# Side-chain replacements in a minibinder against a RelE/ParE family toxin

The target is a type II toxin-antitoxin system RelE/ParE family toxin from Verrucomicrobiota.

Target sequence: MAKKLVISEEAESDLEDIWDYIAMDSPLKADRFIDQLFRKCLDLSELDGVGRQRNELYQGLLSLPHKKFVIFFTREKSKVNIVRILRGSRDLDPLFEDG

Starting binder: QPVRYAVVIEFNENGNVLSIQLENAKGTVLAALKQDDDDDVKLLRLKVRRDGDDIVVDIVLKDDGEENEQEMRVPVEKFDQ

Here is the predicted structure of the unmutated complex.
Amino acid sequence: MAKKLVISEEAESDLEDIWDYIAMDSPLKADRFIDQLFRKCLDLSELDGVGRQRNELYQGLLSLPHKKFVIFFTREKSKVNIVRILRGSRDLDPLFEDG
Amino acid sequence: QPVRYAVVIEFNENGNVLSIQLENAKGTVLAALKQDDDDDVKLLRLKVRRDGDDIVVDIVLKDDGEENEQEMRVPVEKFDQ
């Protein structure tokens, strides 16, 4: 069965920022890191119960750390919606304040 | 700036890319790239940018060890429909 990864506008911008930052050191390293992120995101569609519930930030939101980043996502059958991918040290409350 | 979109990527069970679609806020598919059923196609980079009156999705795929650049281009006016 095919699996879907839905990348929101905000998450796409996050991915671009991450690539750009790493690419300052090495475009090859940036490519590898983004591939690892995509693989991690794809795995989330198959792993029921994986991800910390973050309903205090946004109803239905899940999070999973990966290296220095946290993947914020929602999950449906065979589909993962990537909401944001942010550095783990950031203050998260302002980013989800109204939601 | 007022353009809202989502990128939808479909993968086979081996994690290789089957399609990449650009959708508006209503879920309407505005553009799509389909790949043949090839077990080795991987997505390396994806960037969405505005180029004048167009939204452009720049895509880099890795197929059989080689990087291939592809593009989807959609007029901004289509996103309001």
């Amino acid at each position: 069965m095919a699996k879907k990864l839905v990348i929101s506008e905000e998450a796409e911008s996050d991915l671009e920022d991450i690539w750009d930052y790493i690419a300052m050191d090495s475009p090859l390293k940036a490519d590898r890191f983004i591939d690892q992120l995509f693989r991690k995101c794809l795995d989330l569609s198959e792993l029921d119960g994986v991800g910390r519930q973050r309903n205090e930030l946004y109803q239905g939101l899940l999070s999973l750390p990966h290296k220095k980043f946290v993947i914020f996502f929602t999950r449906e059958k065979s589909k993962v919606n990537i909401v944001r991918i942010l550095r783990g040290s950031r203050d998260l409350d302002p980013l989800f304040e109204d939601g | 700036q007022p353009v809202r979109y989502a990128v939808v990527i479909e993968f086979n069970e081996n994690g290789n890319v089957l399609s990449i679609q650009l959708e508006n806020a209503k879920g309407t598919v505005l553009a799509a790239l389909k790949q043949d059923d090839d077990d080795d196609v991987k997505l390396l980079r994806l960037k969405v940018r505005r180029d004048g009156d167009d939204i452009v999705v720049d895509i880099v795929l890795k197929d059989d060890g080689e990087e291939n650049e592809q593009e989807m281009r959609v007029p901004v006016e289509k996103f309001d429909q």

All structures and binding effects described here come from computation, not measurement.

## Trial 1

R4H + E10Q alters a binder loop residue that grazes target E9 and a first-strand glutamate that rests against target A2 and K4. The pair is predicted to be strongly deleterious, and the starting design remains the incumbent. No reliable bound arrangement emerges. Losing a negative charge beside target K4 may matter, but the two effects cannot be separated.

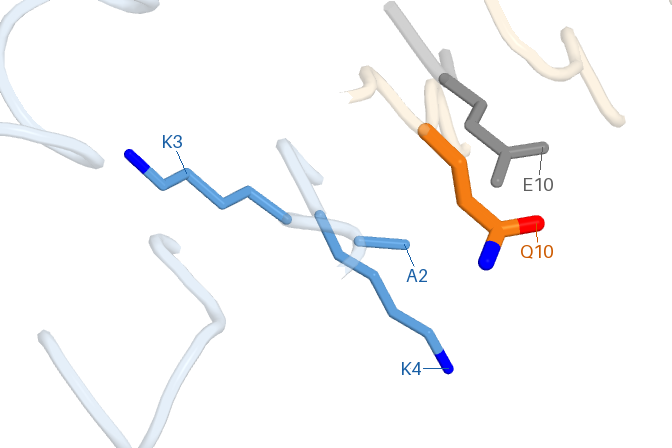
E10Q beside target A2, K3 and K4, with the old side chain gray, the new one orange and target residues blue. Throughout, dashed lines are the polar contacts of just the one model drawn; the discussion ignores those that don't recur across predictions.

## Trial 2

R4K + I9E combines a conservative loop replacement near target E9 with one at binder I9, whose backbone hydrogen-bonds to target L5. The predicted effect is strongly deleterious, with no dependable docking. A carboxylate may be poorly accommodated among the nearby hydrophobic residues, although R4K could also contribute.

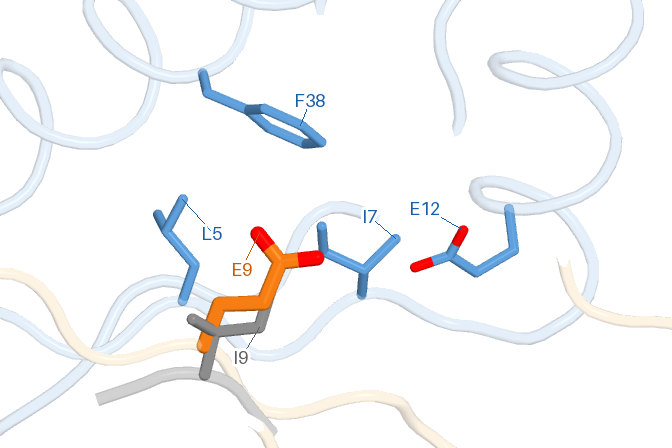
I9E with target L5, I7, E12 and F38.

## Trial 3

E13Q neutralizes a binder loop glutamate that hydrogen-bonds to the backbone of target M1. It is predicted to be neutral and is not kept. The glutamine finds no lasting partner, which suggests that this bond to the target's terminus is dispensable.

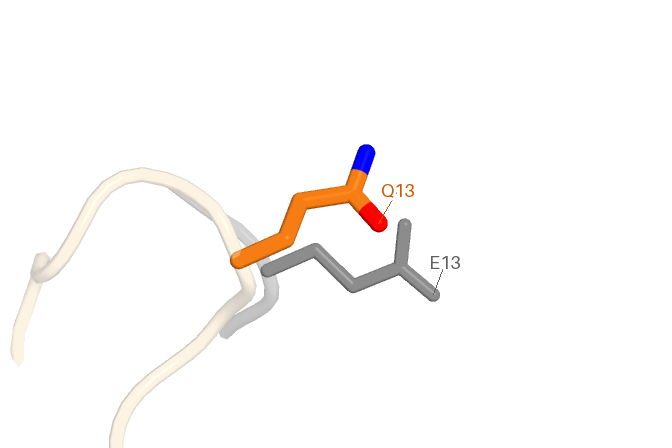
E13Q, with the old binder laid onto the new pose and no target residue near enough to draw.

## Trial 4

R45D reverses a charge on the binder's fourth strand, where the arginine forms a salt bridge with target D31. The prediction is deleterious, and the incumbent stands. Binder K47 takes up a bridge to D31, but the new aspartate lies near target D35, and binder V48 loses its backbone hydrogen bond to target E12. Repulsion from the acidic helix is a likely cause.

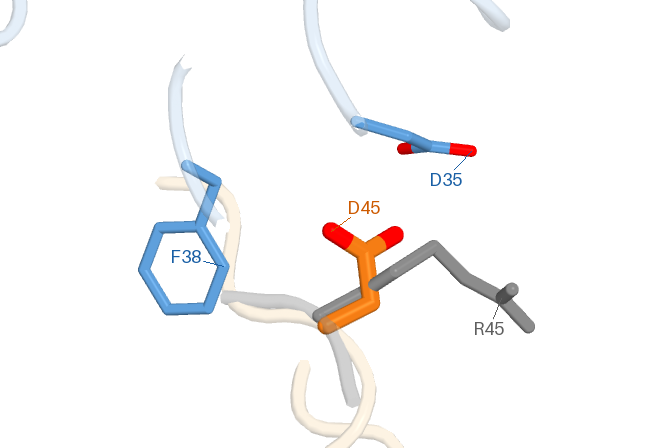
R45D near target D35 and F38, with the old binder laid onto the new pose.

## Trial 5

L18A shortens a second-strand leucine that only brushes target A2. This is predicted to be beneficial, and the variant becomes the incumbent. The alanine makes no persistent target contact. Elsewhere, binder R45 settles against target D35, while the bond from binder V48 to target E12 disappears. These contacts offer no clear explanation for the gain.

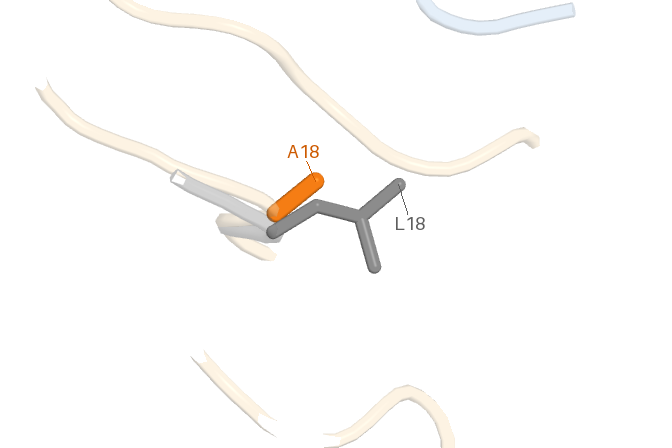
L18A, with the old binder laid onto the new pose and no target residue within drawing range.

## Trial 6

E10L + E13K removes two binder acids: E10, now salt-bridged to target K4, and E13, which touches and hydrogen-bonds to target M1. The pair is predicted to be strongly deleterious and is discarded. The leucine still meets K4 but cannot pair with its charge, and the new lysine has no steady partner. The binder shifts, bringing its K42 near target R39 and drawing its L46 off target F38. Added positive charge near the target's lysines may contribute.

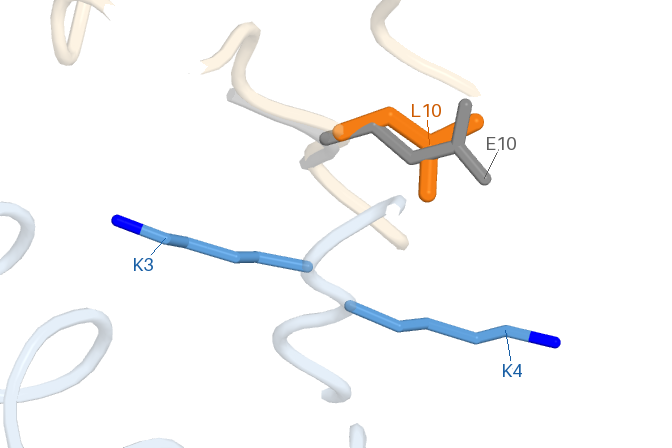
E10L beside target K3 and K4, with the old binder laid onto the new pose.

## Trial 7

Y5M + F11M replaces two binder aromatics. Y5, in a loop, lies against target E9 and E12, and F11, on the first strand, against target K3 and L42. Their backbones hydrogen-bond to E9 and K3, respectively. A strongly deleterious effect is predicted, so neither is retained. The complex has no well-defined arrangement. Flexible methionines may substitute poorly for flat rings, though either replacement could be responsible.

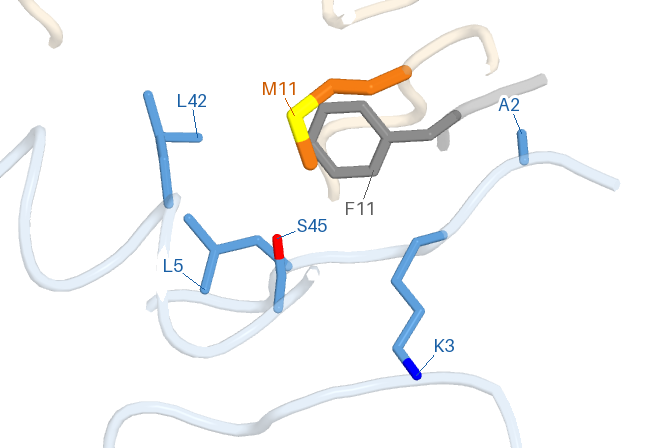
F11M with target A2, K3, L5, L42 and S45.

## Trial 8

I9D replaces the isoleucine that pairs its backbone with target L5 and nestles against L5 and F38. It is predicted to be strongly deleterious and is dropped. As with the pair containing I9E, no credible complex forms. Burying a charge in this hydrophobic patch is probably costly, and aspartate is also a poor strand former.

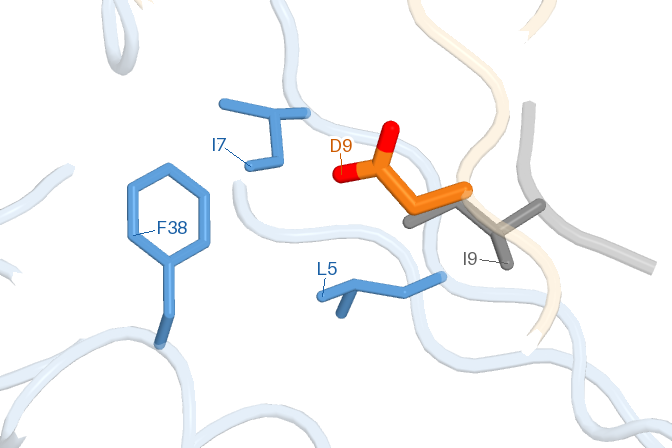
I9D among target L5, I7 and F38.

## Trial 9

E10Y puts an aromatic ring in place of the glutamate that bridges to target K4. The predicted outcome is deleterious, leaving the incumbent unchanged. Tyrosine lies against K4, but the binder moves: its I9 loses the side-chain contact with target L5, and its Y5 loses contacts with target E9 and E12. Packing alone apparently cannot substitute for the charge pair.

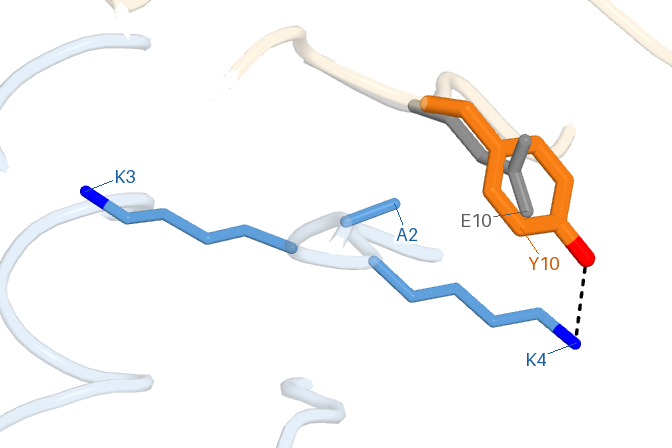
E10Y beside target A2, K3 and K4, with the old binder laid onto the new pose.

## Trial 10

K47R exchanges basic residues on the fourth strand, where the incumbent's lysine has no consistent target contact. It is predicted to be beneficial and is carried forward. The arginine bridges to target D31 and D35, hydrogen-bonds to the D31 backbone and rests on target I34. Its broad guanidinium group plausibly spans acids a helical turn apart better than lysine can. Binder E13 loses its bond to target M1.

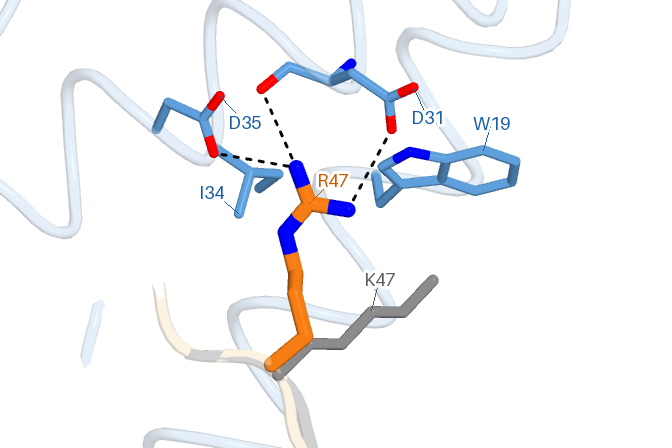
K47R with target W19, D31, I34 and D35.

## Trial 11

Y5F removes the hydroxyl from the binder ring that lies against target E9 and E12. The prediction is neutral, and tyrosine stays. Phenylalanine preserves both the packing and the backbone bond to E9, so the hydroxyl seems to add little here.

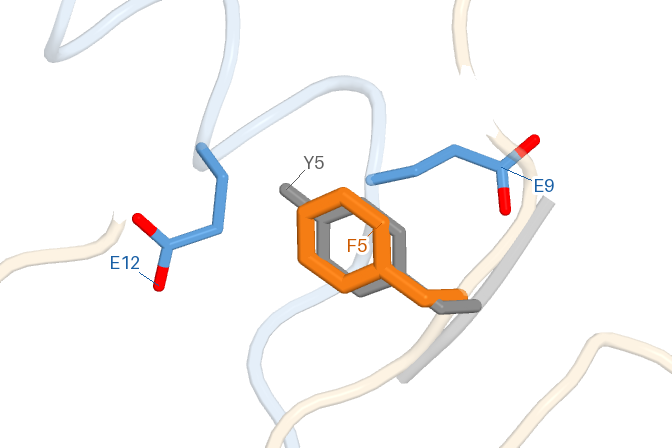
Y5F beside target E9 and E12.

## Trial 12

E10R reverses the charge of the binder residue paired with target K4. This is predicted to be strongly deleterious and is not adopted. The arginine finds no stable contact, and the binder shifts, loosening its I9 from target L5 and its L43 and L46 from target F38. The lost salt bridge, probably compounded by repulsion from K4, appears to unsettle the hydrophobic contacts too.

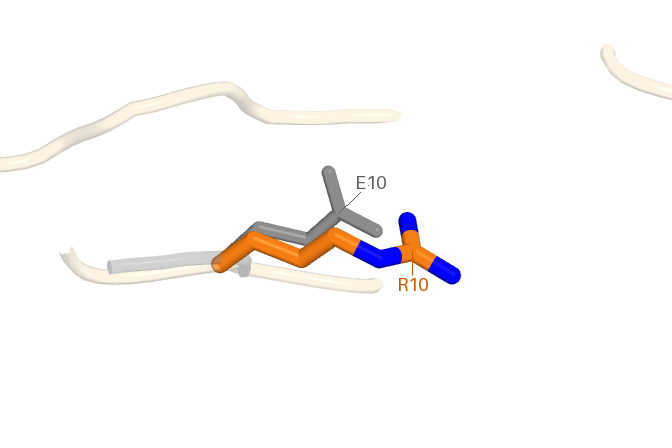
E10R, with the old binder laid onto the new pose and no target residue close enough to show.

## Trial 13

F11Q replaces the binder ring that now sits against target L5 and L42. A deleterious effect is predicted, and the incumbent holds. Glutamine keeps the backbone bond to target K3 and adds a hydrogen bond to target S45, but gives up the leucine contacts. The polar bond evidently does not repay the lost hydrophobic burial.

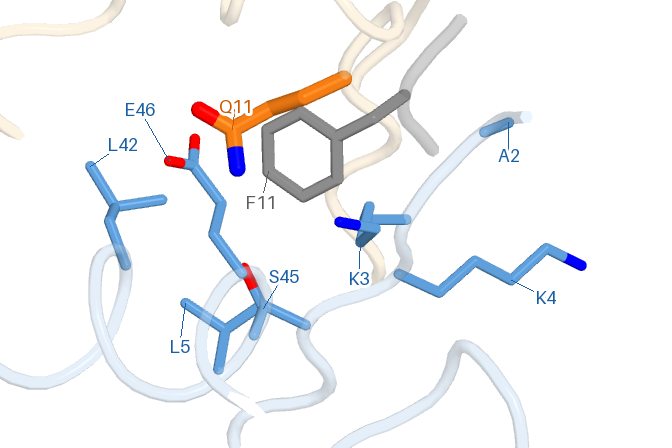
F11Q with target residues including K3, L5, L42 and S45.

## Trial 14

V29P + L43V changes a binder loop valine with no regular target contact and a fourth-strand leucine that leans on target F38. Together they are predicted to be beneficial, giving a new incumbent. V43 still meets F38, and P29 stays clear of the target. Proline may stiffen the loop and valine may favor the strand, but the contacts do not explain the gain, and neither is tested alone.

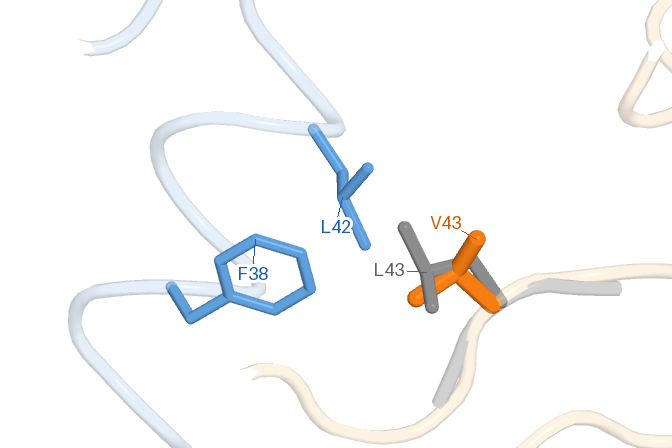
L43V beside target F38 and L42.

## Trial 15

Y5F + Q21E again removes the hydroxyl near target E9 and E12, and adds a charge at a second-strand position that does not engage the target. The pair is predicted to be neutral and is set aside. F5 keeps the tyrosine's contacts, while binder E21 gains none.

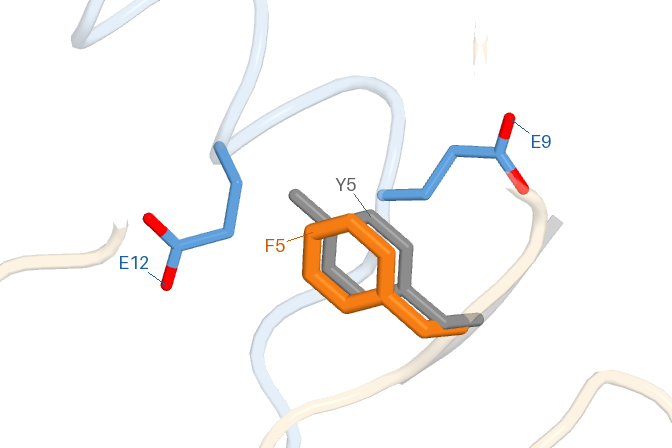
Y5F with target E9 and E12.

## Trial 16

Y5F is now tried alone on the current incumbent, whose tyrosine still meets target E9 and E12. The prediction is again neutral, so Y5 remains. The contacts are preserved, consistent with the ring mattering more than its hydroxyl.

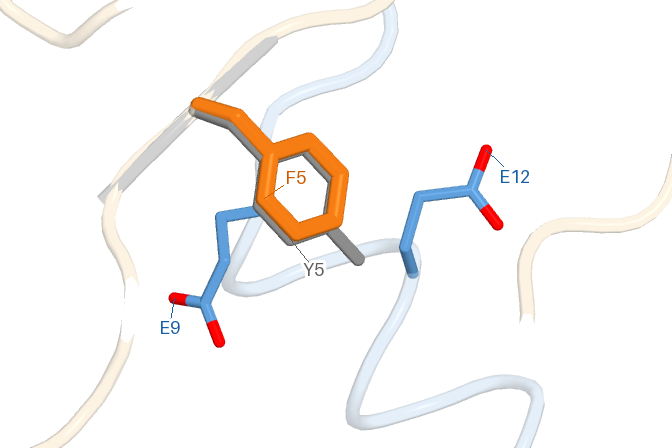
Y5F next to target E9 and E12.

## Trial 17

E23Q + Q35Y alters the binder's second and third strands at positions with no sustained target contact. The predicted effect is neutral, and neither is kept. Both new side chains remain outside the interface, which probably explains the tolerance, although binder F11 loses a contact with target K4.

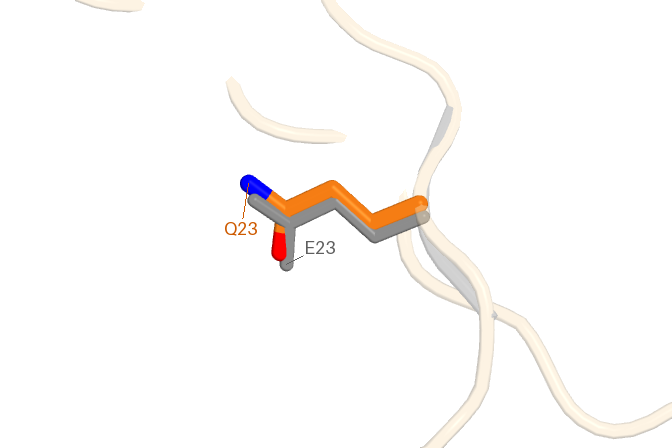
E23Q, with no target residue near enough to draw.

## Trial 18

A6I + E10D enlarges a first-strand alanine that skims target V6 and I7, and shortens the acid bridged to target K4. The combination is predicted to be beneficial and becomes the incumbent. I6 rests on target E9, and D10 keeps the salt bridge. Binder Y5 leaves target E9 and hydrogen-bonds to E16, binder V7 meets target E12, and binder R47 leaves target I34. A better-filled interface with the charge pair intact is a plausible explanation, but the credit cannot be divided.

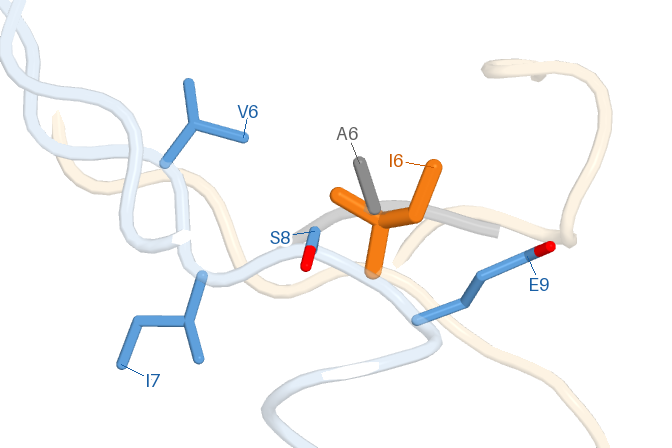
A6I with target V6, I7, S8 and E9.

## Trial 19

R4L makes a hydrophobic residue of the binder loop arginine that grazes target E9. It is predicted to be strongly deleterious, and the incumbent stands. Leucine also touches E9 only lightly, but the binder shifts, and its I6 loses target E9 while its Y5 trades a hydrogen bond to target E16 for one to E12. Arginine may supply longer-range attraction to this acidic helix. That cannot be the whole account if charge-preserving R4K contributed to the outcome of trial 2.

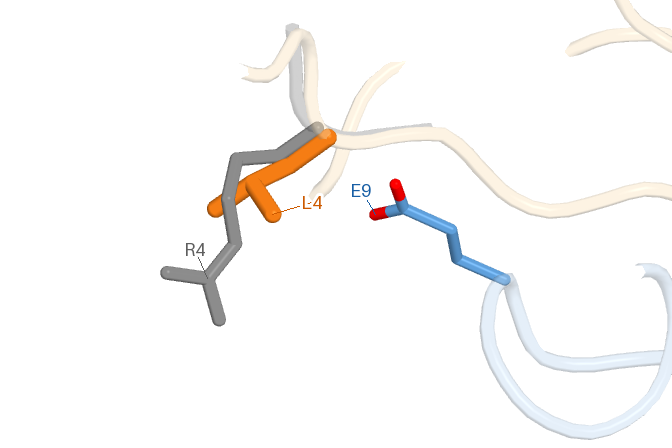
R4L near target E9, with the old binder laid onto the new pose.

## What the predictions favor

The best design is the incumbent from trial 18, carrying A6I + E10D + L18A + V29P + L43V + K47R. It is predicted to bind far better than the starting design, through a well-defined interface.

Final binder: QPVRYIVVIDFNENGNVASIQLENAKGTPLAALKQDDDDDVKVLRLRVRRDGDDIVVDIVLKDDGEENEQEMRVPVEKFDQ

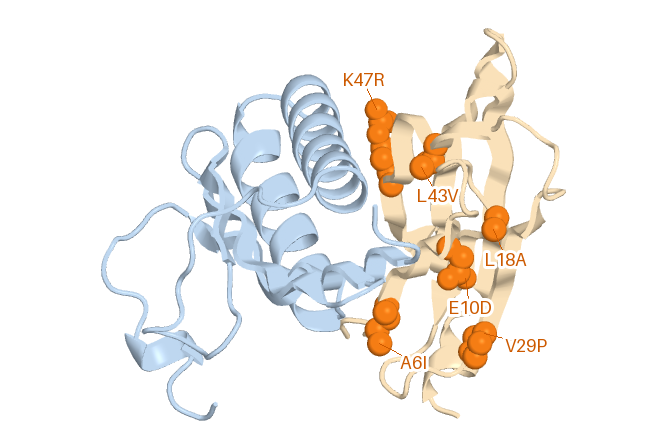
The final complex, with the target pale blue, the binder pale orange and side chains that differ from the start as orange spheres.

The predictions favor a binder strand that extends the target's sheet, with the backbones of binder V7, I9 and F11 bonded to target I7, L5 and K3. Binder positions 9 and 11 suit hydrophobic side chains against target L5, with I9 also reaching F38. Binder V43 and L46 add nonpolar cover over target F38. Position 5 accepts either tyrosine or phenylalanine, and isoleucine fits at position 6, at least alongside D10.

Around this core, the favored charges complement the target: an acid at binder position 10 facing target K4, and arginines at 45 and 47 facing target D31 and D35. Binder R4 is best retained despite its slight direct contact. The models argue against an acid at binder position 9 or 45, loss or reversal of the charge at 10, and exchanging the hydrophobic packing at 11 for a polar bond.